User: The target is a bacterial Zn-dependent protease: MADNWSHILALAQEEVRATLDELPSELRERALPLPVVYERVPNEALVADAIEPDTLGLFVGEAFPDGEGGPSPLPPQIILFLENLWDFAEGDEEVYLDEVHVTYIHELGHYLGLNEEELDARGLL

The starting binder is a nanobody, numbered sequentially along its chain: QLQLQESGPGLVKPSETLSLTCTVSGGSTSHSFYGMGWIRQPPGKGLEWIGHILSSDFAKYNPSLENRVTISVDTSKNQFSLKLSSVTAADTAVYYCARINTRNLKPYHRGQGTLVTVSS

All structures and outcomes here are model predictions, not experimental findings.

In the first trial, does H31N strengthen or weaken the complex with the target?

Advisor: It is predicted to do neither, so the starting design remains the template, the best design so far. His31 in the binder's CDR1 only grazes the target's Glu99, Thr103, His106 and Glu107, and Asn31 finds no steady partner. Binder Ser28 gains a hydrogen bond to target Asp54, with no evident net benefit.

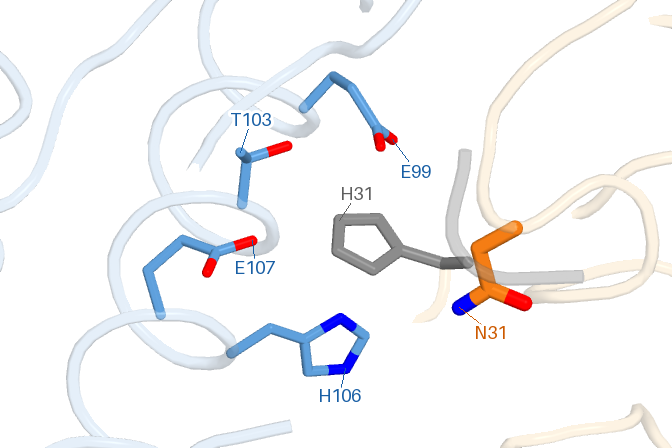
H31N, with the old side chain in gray, the new one in orange, and target Glu99, Thr103, His106 and Glu107 in blue. Here and below, any dashes link polar atoms that lie close in one sampled model; the discussion ignores those that don't recur across predictions.

User: Explain what N104S does to binding.

Advisor: It leaves predicted binding about unchanged, and the template stays. This CDR3 position only brushes target Glu94, whether it holds asparagine or the smaller serine, so there is probably little to lose. New hydrogen bonds from binder Ser28 to target Asp54 and from binder Arg103 to target His101 bring no clear advantage.

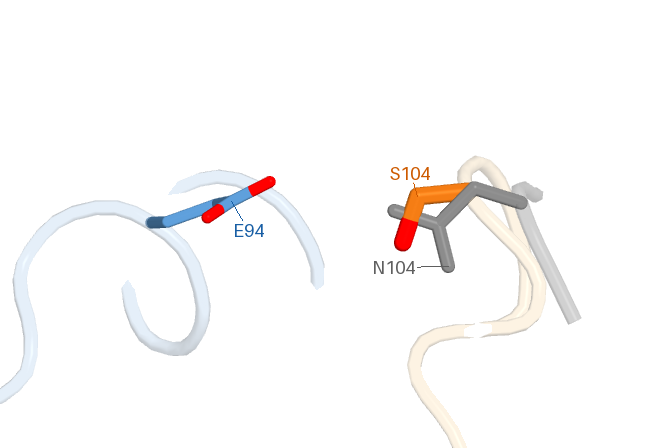
N104S beside target Glu94.

User: Is Y108F an upgrade?

Advisor: Yes, a predicted upgrade, and it becomes the template. Tyr108 in CDR3 rests against target Val95, whereas Phe108 reaches both Val95 and Phe88. Dropping the hydroxyl may let the ring settle into this hydrophobic patch. Elsewhere in the loop, Asn101 gains a hydrogen bond to target Asp98, while Arg103 packs against that aspartate and adds a salt bridge to target Glu22.

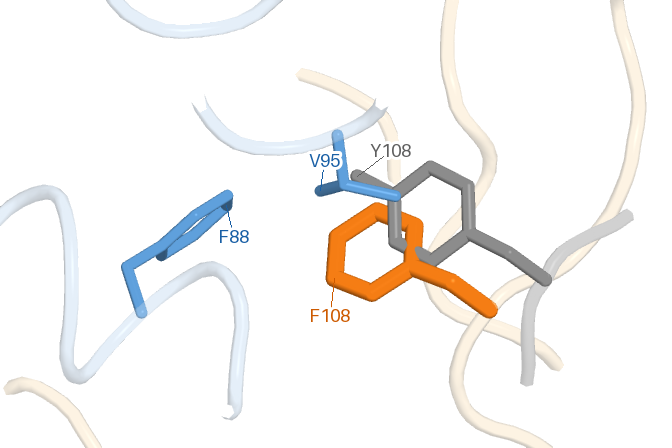
Y108F with target Phe88 and Val95.

User: Does K60I strengthen or weaken the complex?

Advisor: It weakens the modelled complex greatly and is dropped. Lys60 in CDR2 lies against target Asp120 and forms a salt bridge with it. The isoleucine variant cannot be placed reliably on the target, so its contacts are unknown. Losing the charge pair is a plausible cause.

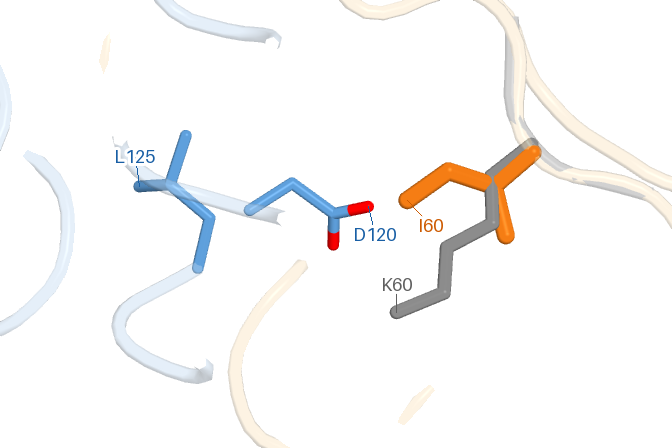
K60I overlaid on the template's pose, near target Asp120 and Leu125.

User: What does F58T do to binding?

Advisor: It severely impairs predicted binding, so the template keeps Phe58. That CDR2 ring lies against target Glu117 and Asp120, and with threonine the model finds no trustworthy arrangement of the complex. A short, branched side chain probably cannot cover this stretch of helix as a broad ring does.

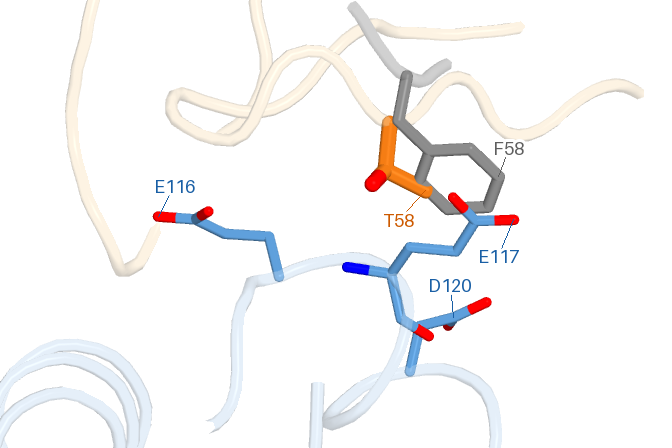
F58T overlaid on the template's pose, near target Glu116, Glu117 and Asp120.

User: Is F108L an upgrade?

Advisor: No, a predicted downgrade, and Phe108 stays. Leucine keeps the contact with target Val95 but loses Phe88. The salt bridge from binder Arg103 to target Glu22 also goes, as does a hydrogen bond that binder Asn104 makes to target Glu94 in this template. Both leucine and tyrosine miss Phe88, which suggests that spanning the two hydrophobic residues is what counts.

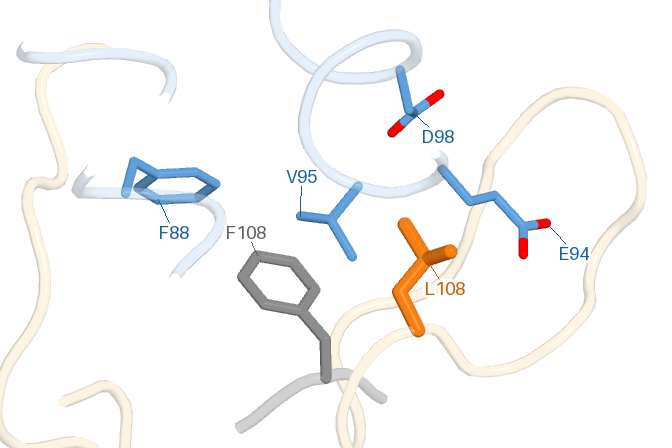
F108L among target Phe88, Glu94, Val95 and Asp98.

User: Does N104T make the complex stronger or weaker?

Advisor: Stronger, by prediction, and the substitution joins the template. Asn104's hydrogen bond to target Glu94 gives way to glancing contacts with Glu94 and Asp98, so the local contacts do not explain the gain. However, binder Ser28 gains a hydrogen bond to target Asp54, and binder Arg103 meets target Val102. Threonine's branching may shape CDR3 in a way serine does not, though the two trials use different templates.

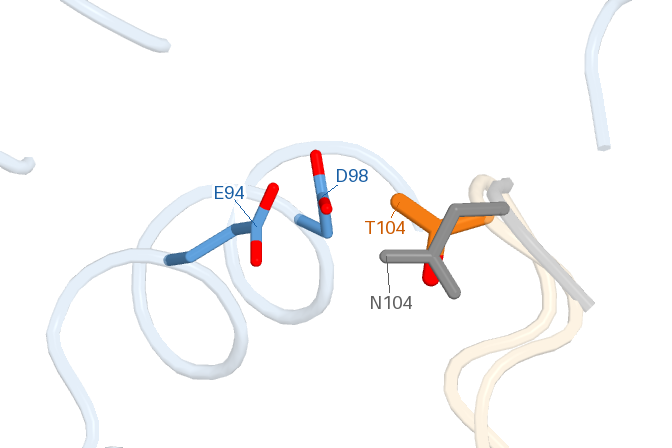
N104T near target Glu94 and Asp98.

User: Explain what Y34R does to binding.

Advisor: It enhances computed binding and is carried forward. Tyr34 in CDR1 leans on target Val102 and His106. Arg34 instead forms a salt bridge with target Glu99 and a hydrogen bond with Thr103, so a long, positive side chain seems to suit this acidic helix. Binder His31 gains a hydrogen bond to the backbone of target Asp54, while binder Thr29 loses its backbone hydrogen bond to that residue. Binder Phe58 also reaches target Glu116.

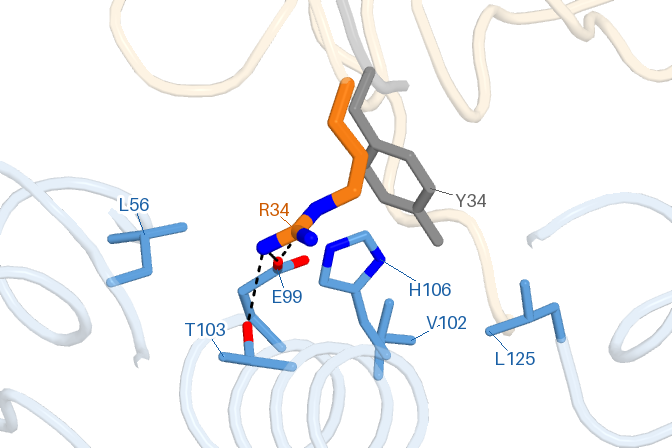
Y34R with target Leu56, Glu99, Val102, Thr103, His106 and Leu125.

User: Is S56G an upgrade?

Advisor: No, the model makes it a downgrade, and it is not kept. Neither serine nor glycine at this CDR2 position has a steady contact with the target. The losses appear in CDR1, where Ser28 gives up its hydrogen bond and packing with target Asp54, and Ser30 leaves target Glu52. Glycine may loosen the backbone, but no direct contact explains the result.

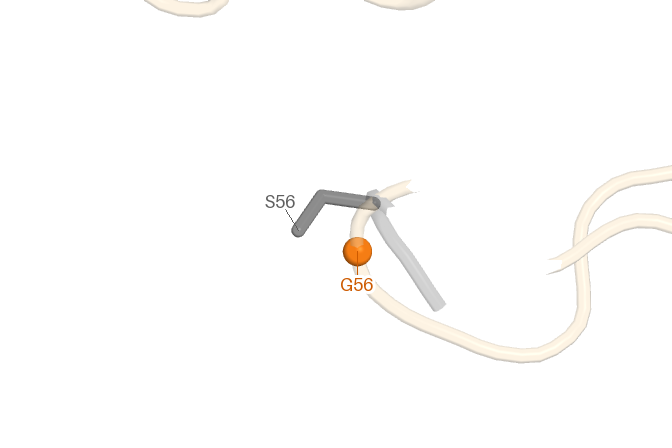
S56G, with no target residue close enough to be drawn.

User: On the current template, does H31N strengthen or weaken the complex?

Advisor: It weakens the predicted complex sharply, so His31 stays. The histidine now hydrogen-bonds to the backbone of target Asp54 and sits against Leu56 and Phe88, and asparagine retains only Leu56. Binder Arg103 also loses its salt bridge to target Glu22, although binder Arg34 picks up target Val102. A substitution that is neutral in the starting design is costly here, probably because the ring now has interactions to lose.

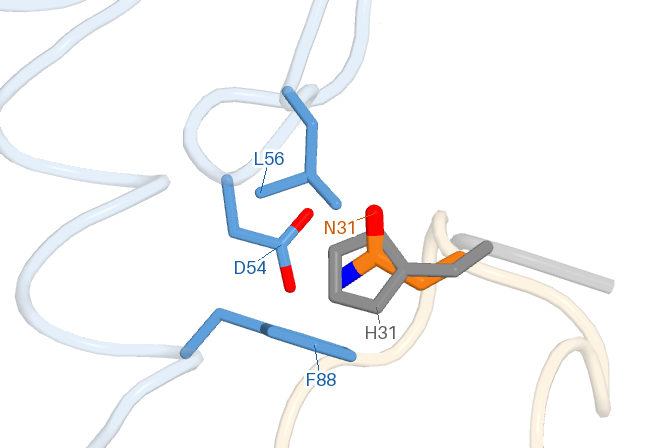
H31N with target Asp54, Leu56 and Phe88.

User: How does N101R affect binding?

Advisor: It impairs modelled binding badly and is discarded. Asn101 in CDR3 nestles against target Asp98 and hydrogen-bonds to it. Arginine forms salt bridges with target Glu94 and Asp98 and lies along Glu94 and Val95. Yet binder Arg103 loses contact with target Val102, and binder His109 with target Glu90. The larger side chain may displace the loop at a cost that new charge pairs cannot repay.

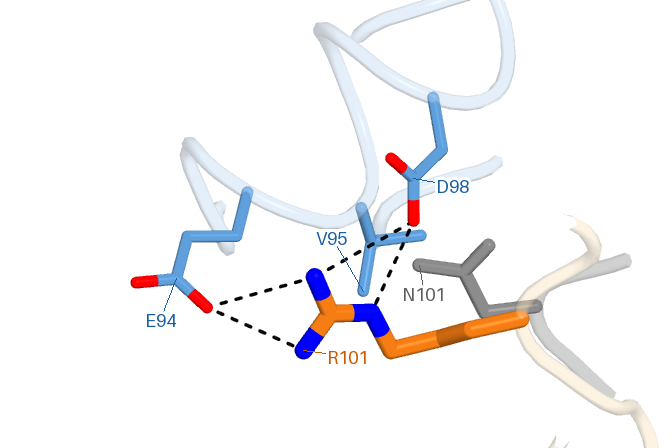
N101R with target Glu94, Val95 and Asp98.

User: Is G35N an upgrade?

Advisor: Yes, a computed upgrade, and the template takes it on. Gly35 in CDR1 has no steady target contact, while Asn35 hydrogen-bonds to target Glu99. Neighbouring Arg34 now packs against target Phe88 and Glu99, and binder Thr102 gains a backbone hydrogen bond to target Asp98. These gains apparently outweigh the binder's losses: Ser28's packing against target Asp54, Asn101's hydrogen bond to target Asp98 and Arg103's salt bridge to target Glu22.

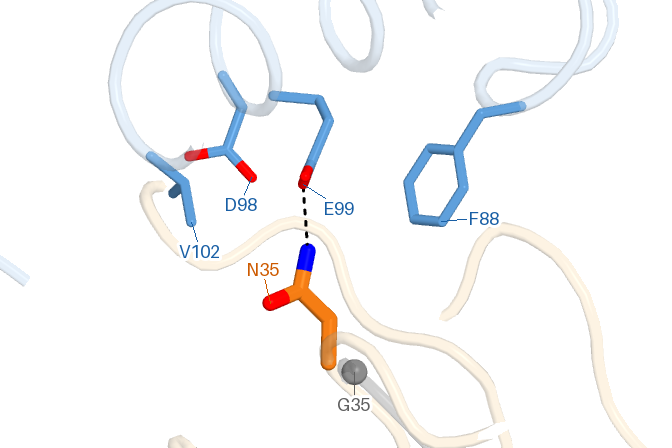
G35N with target Phe88, Asp98, Glu99 and Val102.

User: Does K60Y strengthen or weaken the complex?

Advisor: It is expected to weaken it greatly, so the template is unchanged. Here binder Lys60 has both its salt bridge to target Asp120 and a hydrogen bond to the backbone of target Leu125. Tyrosine still touches Asp120 and hydrogen-bonds to it, but supplies neither the charge nor the bond to Leu125. Among other shifts, binder Leu54 comes away from Asp120. A neutral donor appears to be a poor replacement for lysine.

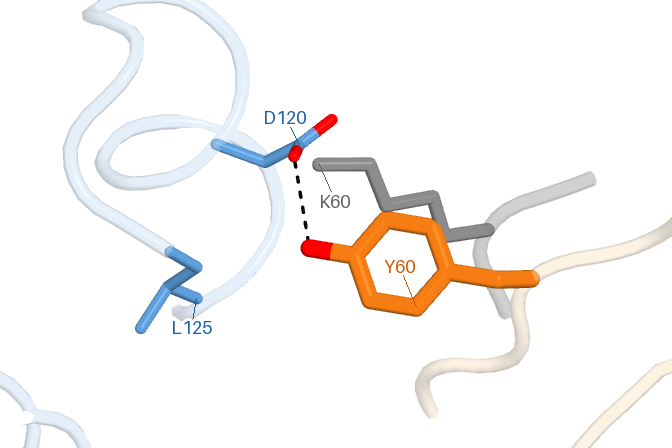
K60Y beside target Asp120 and Leu125.

User: Explain what F58N does to binding.

Advisor: It impairs predicted binding heavily and is not adopted. The ring that covers target Glu117 and Asp120 is gone, and the variant has no dependable placement on the target. Asparagine fares as threonine does, which suggests that this binder position needs a large packing surface even though its partners are acidic.

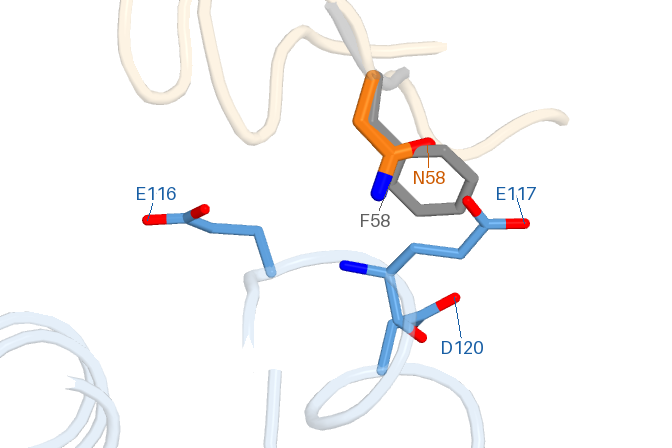
F58N overlaid on the template's pose, near target Glu116, Glu117 and Asp120.

User: Is R103Y an upgrade?

Advisor: No, a large predicted downgrade, and Arg103 stays. This CDR3 arginine has a salt bridge to target Glu15 and a backbone hydrogen bond to Asp98, and lies against Asp98 and His101. Tyrosine keeps that packing, extends it to target Val102 and Leu125 and hydrogen-bonds to His101, but loses the salt bridge and the backbone bond. Amid other rearrangements, binder Arg34 stops packing against target Phe88 and Glu99. Wider contact seemingly cannot make up for these losses.

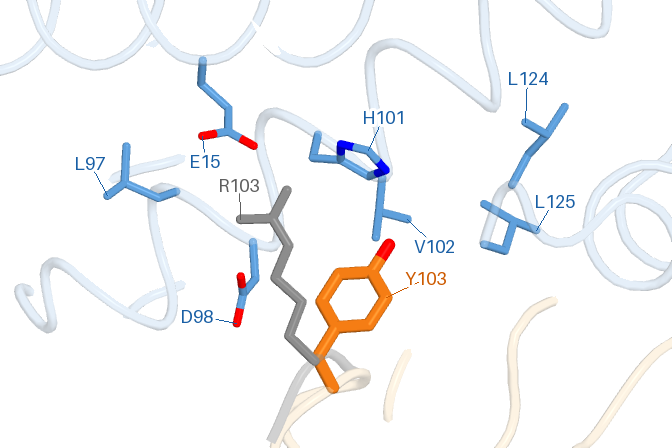
R103Y with target residues including Glu15, Asp98, His101, Val102 and Leu125.

User: Does K60I strengthen or weaken the complex on this template?

Advisor: It again weakens the modelled complex greatly, and Lys60 is retained. Isoleucine only skims target Asp120, with no salt bridge and no hydrogen bond to the Leu125 backbone. Distant contacts suffer too: binder His31 loses its bond to target Asp54, binder Thr102 leaves target Val102, and binder Phe108 leaves target Glu90. The lysine may help hold the whole nanobody in position.

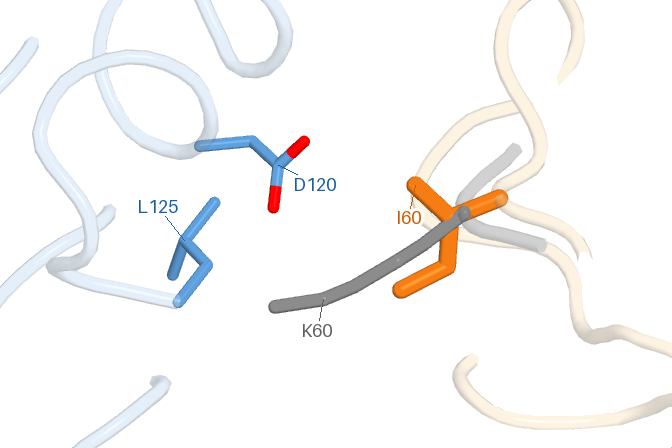
K60I beside target Asp120 and Leu125.

User: Which design is best overall?

Advisor: The one carrying Y34R, G35N, N104T and Y108F. It is predicted to bind far better than the starting design, and its interface is modelled with confidence.

Its sequence is: QLQLQESGPGLVKPSETLSLTCTVSGGSTSHSFRNMGWIRQPPGKGLEWIGHILSSDFAKYNPSLENRVTISVDTSKNQFSLKLSSVTAADTAVYYCARINTRTLKPFHRGQGTLVTVSS

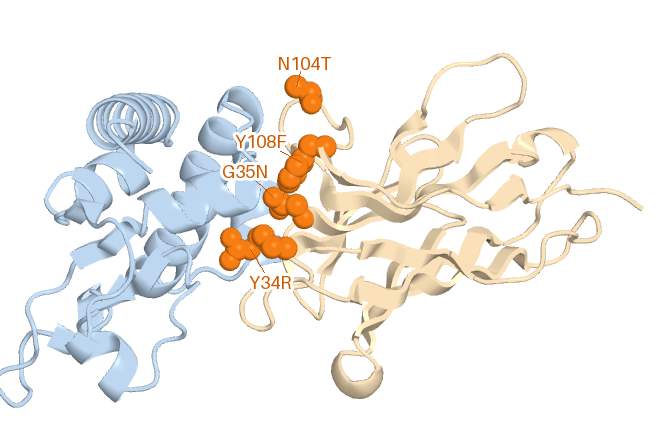
The whole final complex, with the target in pale blue, the binder in pale orange and the side chains that differ from the start as orange spheres.

User: What does this target want from a binder?

Advisor: The predictions favor well-placed positive charges against a largely acidic surface: binder Arg34 at target Glu99, Lys60 at target Asp120 and Arg103 at target Glu15. They also favor rings for packing, with binder Phe58 over target Glu117 and Asp120, Phe108 across target Phe88 and Val95, and His31 against target Leu56 and Phe88. Compact polar side chains complete the binder: Asn35 bonding to target Glu99, Asn101 beside target Asp98, and Thr104, whose benefit seems indirect.

They argue against hydrophobic or aromatic replacements for Lys60, tyrosine for Arg103, small polar residues for Phe58, leucine for Phe108, glycine for Ser56, and asparagine for His31 once that ring is engaged. Positive charge is not welcome everywhere either: arginine at binder position 101 forms salt bridges and still gives much poorer predicted binding.